Interviewer: The target is a bacterial VapC family toxin from a type II toxin-antitoxin system: MALALDEEVPAEIVRLFERITDEGATVPSIWRYEVANVLLLPVRRQRIDVESFQAGLADLERLPVAVDGSSSDRAWDEGASIARRHGLTVYDAAYLELAIRLALPLATLDRKLAQAARAEGVEVIGG

The starting minibinder is: MEEEYEREFFSFLSVFIEMAEESKRRGRSSKSRVVFRLDEEDWEELHELAIELWESLAEGGEPVSRPEFVRAFLEALRRR

Backbone model:
Amino acid sequence: MALALDEEVPAEIVRLFERITDEGATVPSIWRYEVANVLLLPVRRQRIDVESFQAGLADLERLPVAVDGSSSDRAWDEGASIARRHGLTVYDAAYLELAIRLALPLATLDRKLAQAARAEGVEVIGG
Amino acid sequence: MEEEYEREFFSFLSVFIEMAEESKRRGRSSKSRVVFRLDEEDWEELHELAIELWESLAEGGEPVSRPEFVRAFLEALRRR
Repeated sequence: MALALDEEVPAEIVRLFERITDEGATVPSIWRYEVANVLLLPVRRQRIDVESFQAGLADLERLPVAVDGSSSDRAWDEGASIARRHGLTVYDAAYLELAIRLALPLATLDRKLAQAARAEGVEVIGG
Repeated sequence: MEEEYEREFFSFLSVFIEMAEESKRRGRSSKSRVVFRLDEEDWEELHELAIELWESLAEGGEPVSRPEFVRAFLEALRRR
């Protein structure tokens, strides 16, 4: 399995999380849905109960991650334009739109999103 | 209930929370200085890695508490 802890992925992840925890992060509003969906998978697979899922959501609120209130308003304009220009989903484009608008670097492991970010002049952290 | 209940999935999230809380205690700024994206597949891989590490640490036969797991996981990820 290429997912062993001595693979490159763990080192990249640690560096990314250290950056997020040290400097804080901002995300588009869809992030809240995405992380909730991730936590819901183990509930559906009966690996954790509903109370643990709710505790996990509360824990996510403690992260230094701020939600941008304007990102959903941009989805059908700037977001869609970015998605079309770079062959991204609108979901991925929301993160790049935010980075462009706020003039912030983008931390990602997705090669396609990273390439699009560099093409827009956005500094990329990770992939 | 008890702290060692859902160790398969809370182990990675607990690690992330511990890193964030430790950084905050050191007085680091919580300014939003980066946009960050991990998709669902990346999160699932992190959970799988955490489960594998948890099972490896638990081979000793005794329950591993949540704080002990978080400390060991951070140590393993640092790769000394």

All structures and binding effects here are computed estimates, not measurements.

The first round is D42->L, where the binder's aspartate only grazes target L109. What happens?

Designer: The modelled interface improves, and this becomes the reference. L42, in helix 2, packs against target I13. A medium-sized nonpolar side chain probably suits this hydrophobic patch better than a charge.

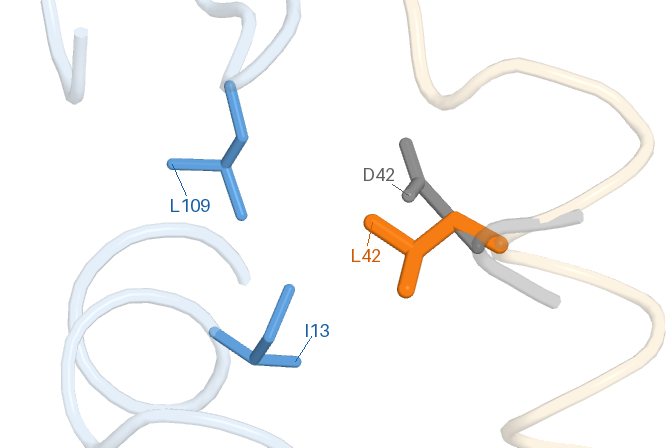
D42->L, with the old side chain gray, the new one orange, and target I13 and L109 blue. Each close-up shows one of several predicted models, with close polar atoms joined by dashes; the description keeps to bonds found in a majority of the models.

Interviewer: What about L13->P in binder helix 1? The leucine touches target L39, G56 and L60.

Designer: It is predicted to be beneficial and is kept. Proline touches the same residues, so those contacts don't explain the gain. Near the start of a helix, its rigid ring may help set the backbone.

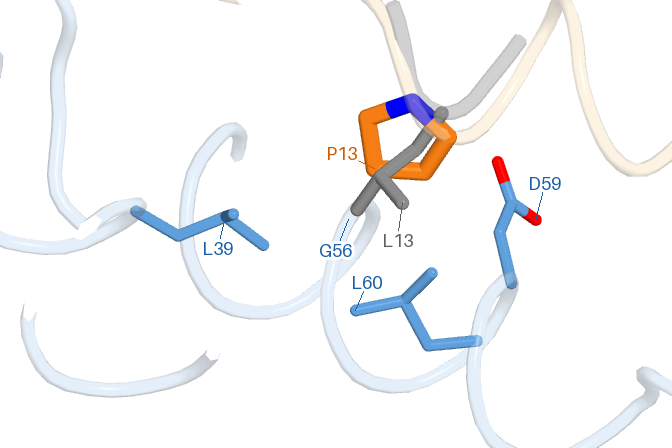
L13->P beside target L39, G56, D59 and L60.

Interviewer: Next come V35->I, L46->Y and E48->P. Binder V35 sits among target Y95, L98, A99, L104 and L106. L46 touches target I13 and F17, and E48 pairs with target R47.

Designer: The modelled interface deteriorates sharply, so the reference stays. No reliable binding arrangement emerges. Larger side chains could crowd their sites, or proline could disrupt helix 2, but the effects can't be separated.

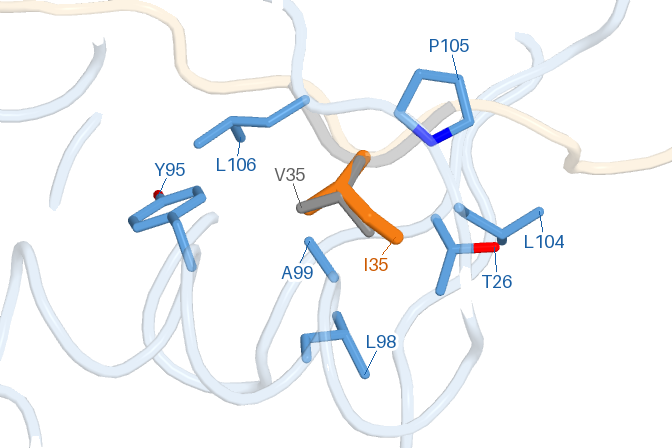
V35->I among target Y95, L98, A99, L104 and L106.

Interviewer: And F36->M, in the binder's strand? The ring contacts target L16, I20 and V27.

Designer: It is predicted to be neutral and isn't adopted. Methionine loses target L16 but adds A25, W31 and V65, keeping the backbone hydrogen bond to target T26. Either hydrophobic shape seems to fit.

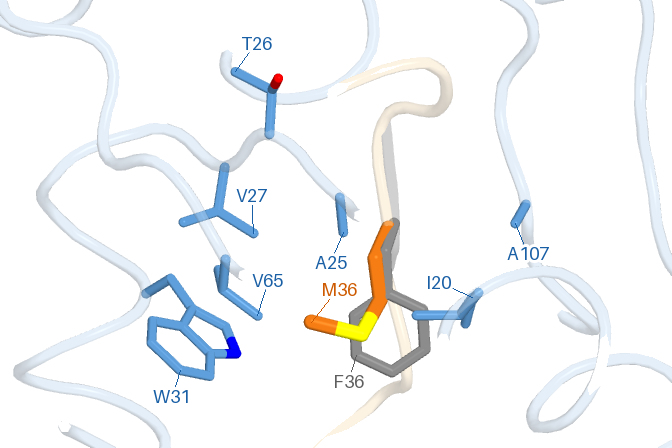
F36->M with target I20, A25, V27, W31 and V65.

Interviewer: How do S23->A, K31->P and H47->R fare together? Binder S23 hydrogen-bonds to target T21 and D22, K31 touches target E23, and H47 rests against target L39 and P42.

Designer: They are computed to be highly unfavorable and are dropped. The binder can't be placed reliably, leaving the cause unclear. Proline might distort the loop, or arginine might suit the nonpolar patch poorly.

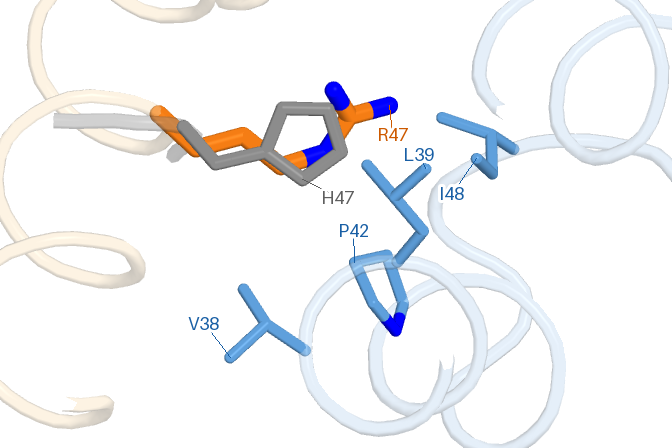
H47->R near target V38, L39, P42 and I48.

Interviewer: What of R33->P? This binder loop arginine touches target G24 and hydrogen-bonds to A25 and T26.

Designer: The result is level by the score, and R33 stays. Proline contacts target L104 instead, which may offset the lost bonds.

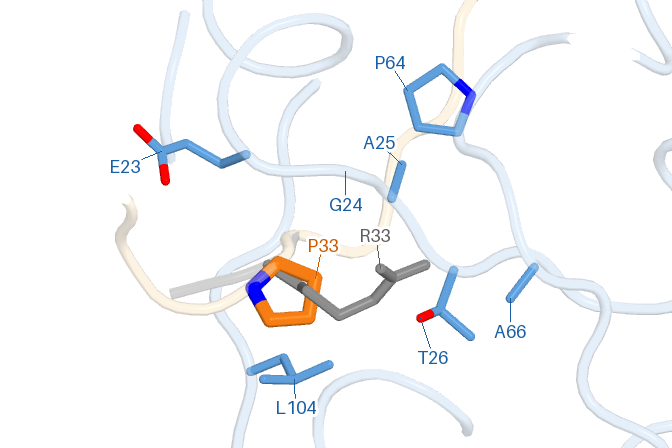
R33->P with target G24, A25, T26 and L104.

Interviewer: In binder helix 1, I17->L replaces a residue lying against target D59 and R62.

Designer: That design is superior by the score and becomes the reference. Leucine keeps both contacts and reaches target L63. Branching farther from the backbone probably helps both the packing and the helix.

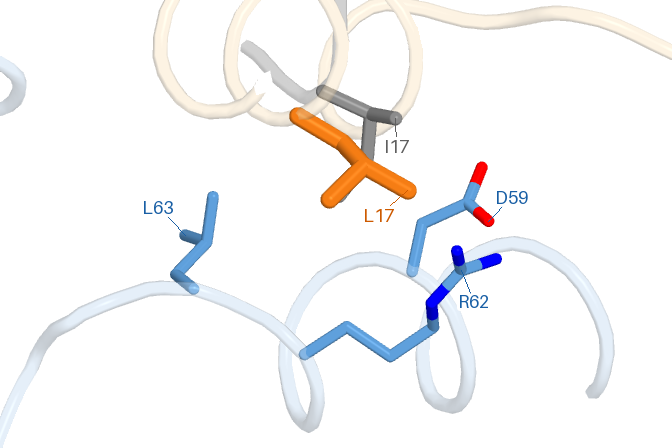
I17->L beside target D59, R62 and L63.

Interviewer: Now K31->N, S32->N and F36->M. Binder K31 and S32 make backbone hydrogen bonds with target E23, while F36 touches target I20, A25 and V27.

Designer: The modelled interface improves, and all three carry forward. The bonds to target E23 persist, and N32 adds contacts with target A25, T26 and A66. M36 adds target W31 and V65, plus a backbone bond to T26. Methionine alone makes little difference earlier, so the loop changes or the combination may matter.

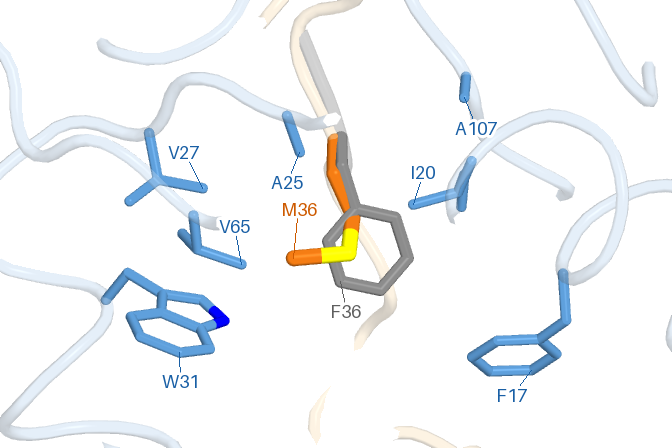
F36->M amid target I20, A25, V27, W31 and V65.

Interviewer: What about S30->G with R37->G? Binder S30 only brushes the target. R37 forms salt bridges with target E34 and D92 and lies against Y95 and L113.

Designer: The pair is computed to be favorable and joins the reference. G30 still makes little contact. G37 gives up the salt bridges but keeps a backbone bond to target A107, while binder L38 moves from target F17 to W31, E34 and Y95. Glycine may let the loop seat that leucine better, though neither substitution is isolated.

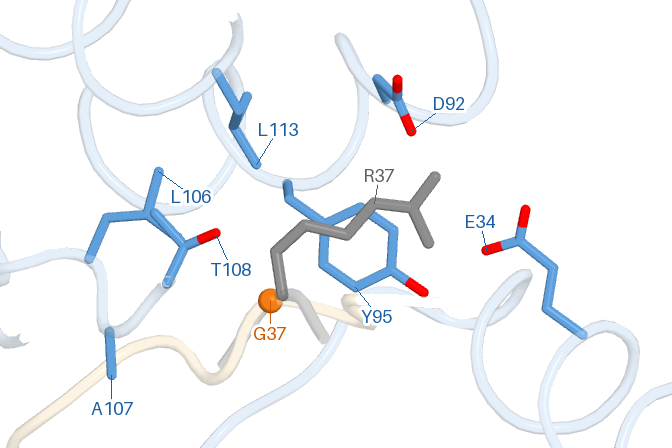
R37->G with target E34, D92, Y95, A107 and L113.

Interviewer: And A20->H, where the binder's alanine touches target T21 and P64?

Designer: The modelled interface is about as good as before, so alanine stays. Histidine adds target L63, but binder R28 loses its salt bridge to target D22, perhaps an even trade.

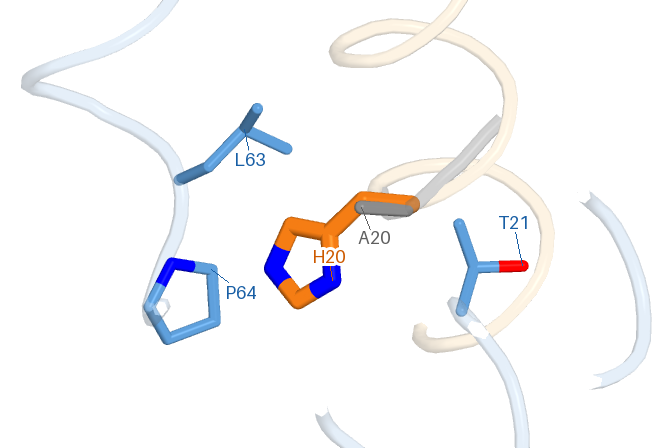
A20->H beside target T21, L63 and P64.

Interviewer: R28->L replaces that loop arginine, which pairs with target D22 in the reference. Does it matter?

Designer: It is predicted to be neutral and isn't kept. Leucine still touches target D22, suggesting the charge pair contributes little.

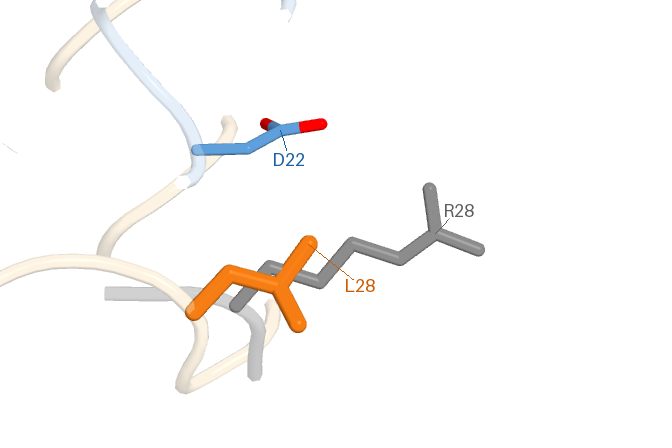
R28->L next to target D22.

Interviewer: What does A20->T do at the binder position facing target T21 and P64?

Designer: It roughly ties by the score, leaving the reference unchanged. Threonine keeps only target P64. Extra bulk here seems to offer no advantage.

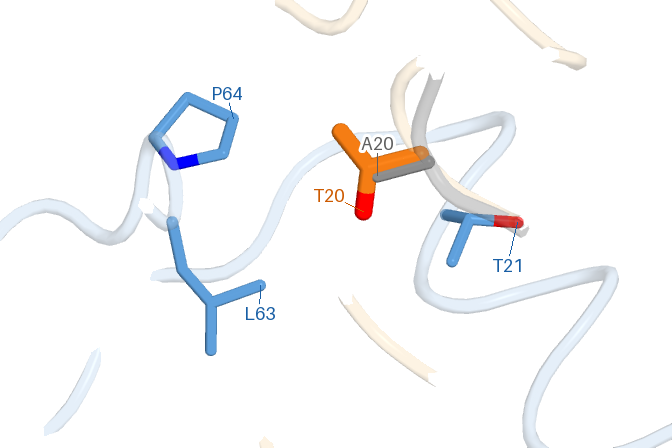
A20->T near target T21, L63 and P64.

Interviewer: Suppose A20->H comes with L42->F. Binder A20 touches target T21 and P64, and L42 touches target I13.

Designer: That is far inferior by the score and is discarded. H20 hydrogen-bonds to the backbone of target T21, F42 shifts to target F17 and L109, and binder F12 loses target F17. Since histidine alone is tolerated, suspicion falls on the new phenylalanine displacing F12, or on the combination.

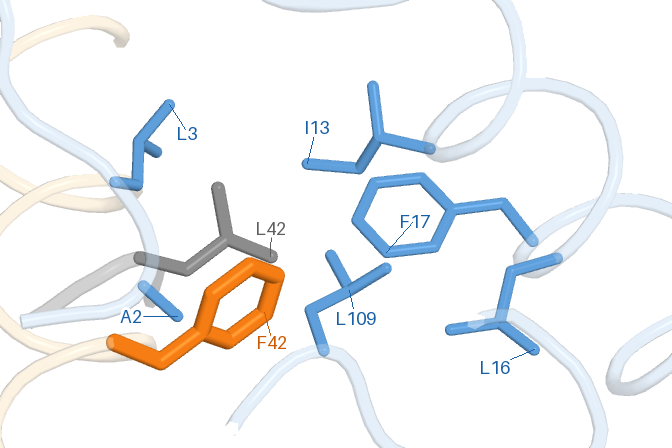
L42->F with target I13, F17 and L109.

Interviewer: And S14->Q, N32->R and L42->F? Binder S14 hydrogen-bonds to target D59, N32 bonds through its backbone to target E23 and T26, and L42 meets target I13.

Designer: The set is predicted to be deleterious, so the reference holds. Q14 keeps its bond, but R32 loses the backbone bonds. F42 touches target I13, F17 and L109, and binder F12 again leaves target F17. Either the loosened loop or the bulky ring could be responsible.

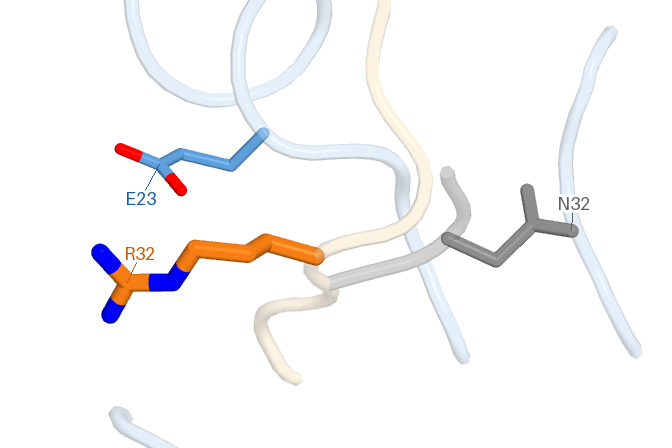
N32->R near target E23, with the old binder laid onto the new pose.

Interviewer: What about N31->L? The binder's asparagine makes a backbone bond with target E23.

Designer: The computed effect is negligible, and N31 stays. Leucine makes the same bond, which presumably depends little on the side chain.

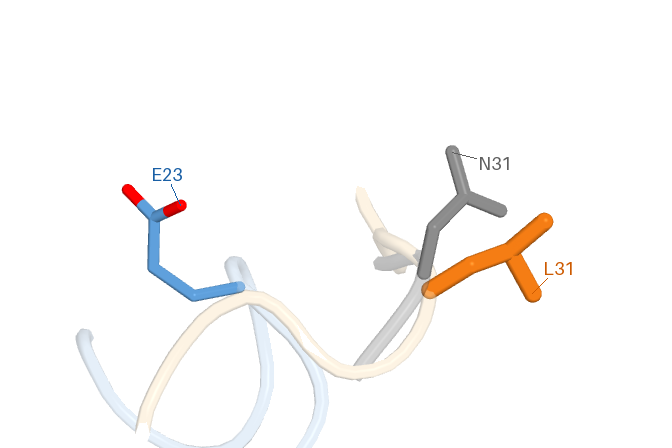
N31->L beside target E23.

Interviewer: How does S23->A fare alone? The binder's serine touches target T21 and hydrogen-bonds to D22.

Designer: It is predicted to be neutral and isn't adopted. Alanine keeps target T21 and loses the bond. This suggests that the fifth round's loss owes more to K31->P, H47->R or the combination.

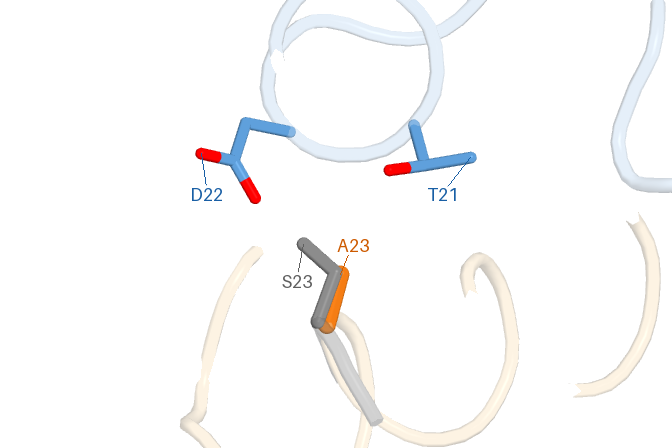
S23->A with target T21 and D22.

Interviewer: L49->H changes a residue in binder helix 2 with no consistent target contact.

Designer: The designs are comparable by the score, and leucine stays. Histidine finds no lasting partner either, probably because the position lies outside the interface.

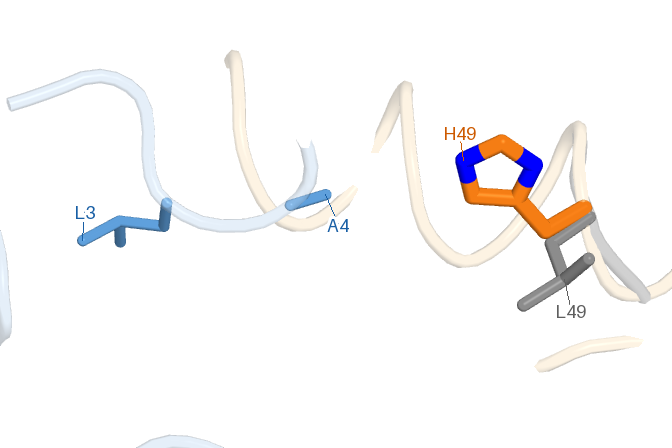
L49->H with target L3 and A4.

Interviewer: And E44->D, where the binder's glutamate rests against target V38?

Designer: The modelled interface neither improves nor deteriorates appreciably, so E44 remains. Aspartate touches target L41 and forms a salt bridge with R45, while binder D39 loses a bond to target D110. These changes may cancel.

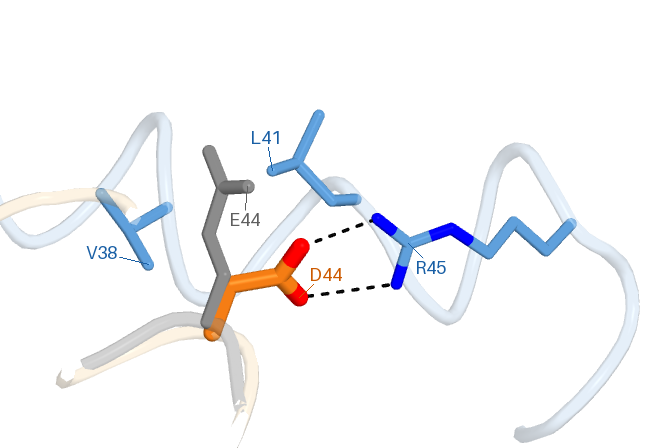
E44->D near target V38, L41 and R45.

Interviewer: Which design is best overall?

Designer: The reference from the ninth round, which is far superior to the start by the score and has a confidently predicted interface. It carries L13->P, I17->L, S30->G, K31->N, S32->N, F36->M, R37->G and D42->L: MEEEYEREFFSFPSVFLEMAEESKRRGRSGNNRVVMGLDEELWEELHELAIELWESLAEGGEPVSRPEFVRAFLEALRRR

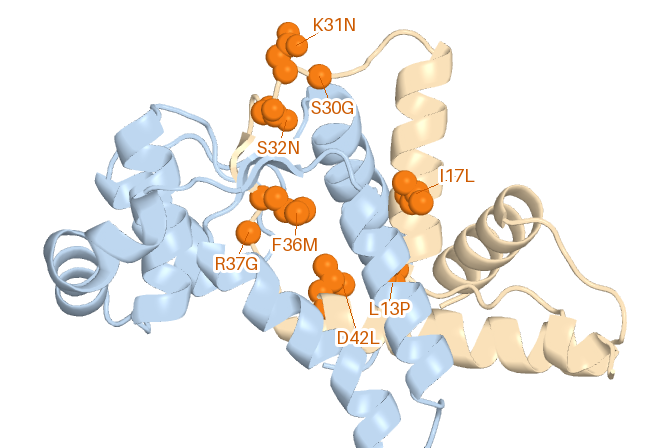
The final complex, with the target pale blue, the binder pale orange, and side chains that differ from the start as orange spheres.

Interviewer: What does this target want from a binder?

Designer: The predictions favor well-fitted nonpolar side chains and backbone pairing. In binder helix 1, that means proline at 13 against target L39, G56 and L60, leucine at 17 reaching target L63, and the rings of F12 and F16 on target F17. In helix 2, they favor leucine at 42, beside target I13.

Binder residues 31 to 37 supply backbone hydrogen bonds, with V35 and a hydrophobic residue at 36 filling nonpolar sites. Glycines at 30 and 37 are favored together, with L38 settling against target W31 and Y95. The binder's polar contacts at 23 and 28 look individually dispensable, and positions 20, 31, 33, 44 and 49 tolerate the single substitutions tried.

The predictions argue against aspartate at binder position 42. Less certainly, since these come in combinations, they also discourage phenylalanine there, losing the backbone bonds at 32, prolines at 31 or 48, and larger residues at 35, 46 or 47.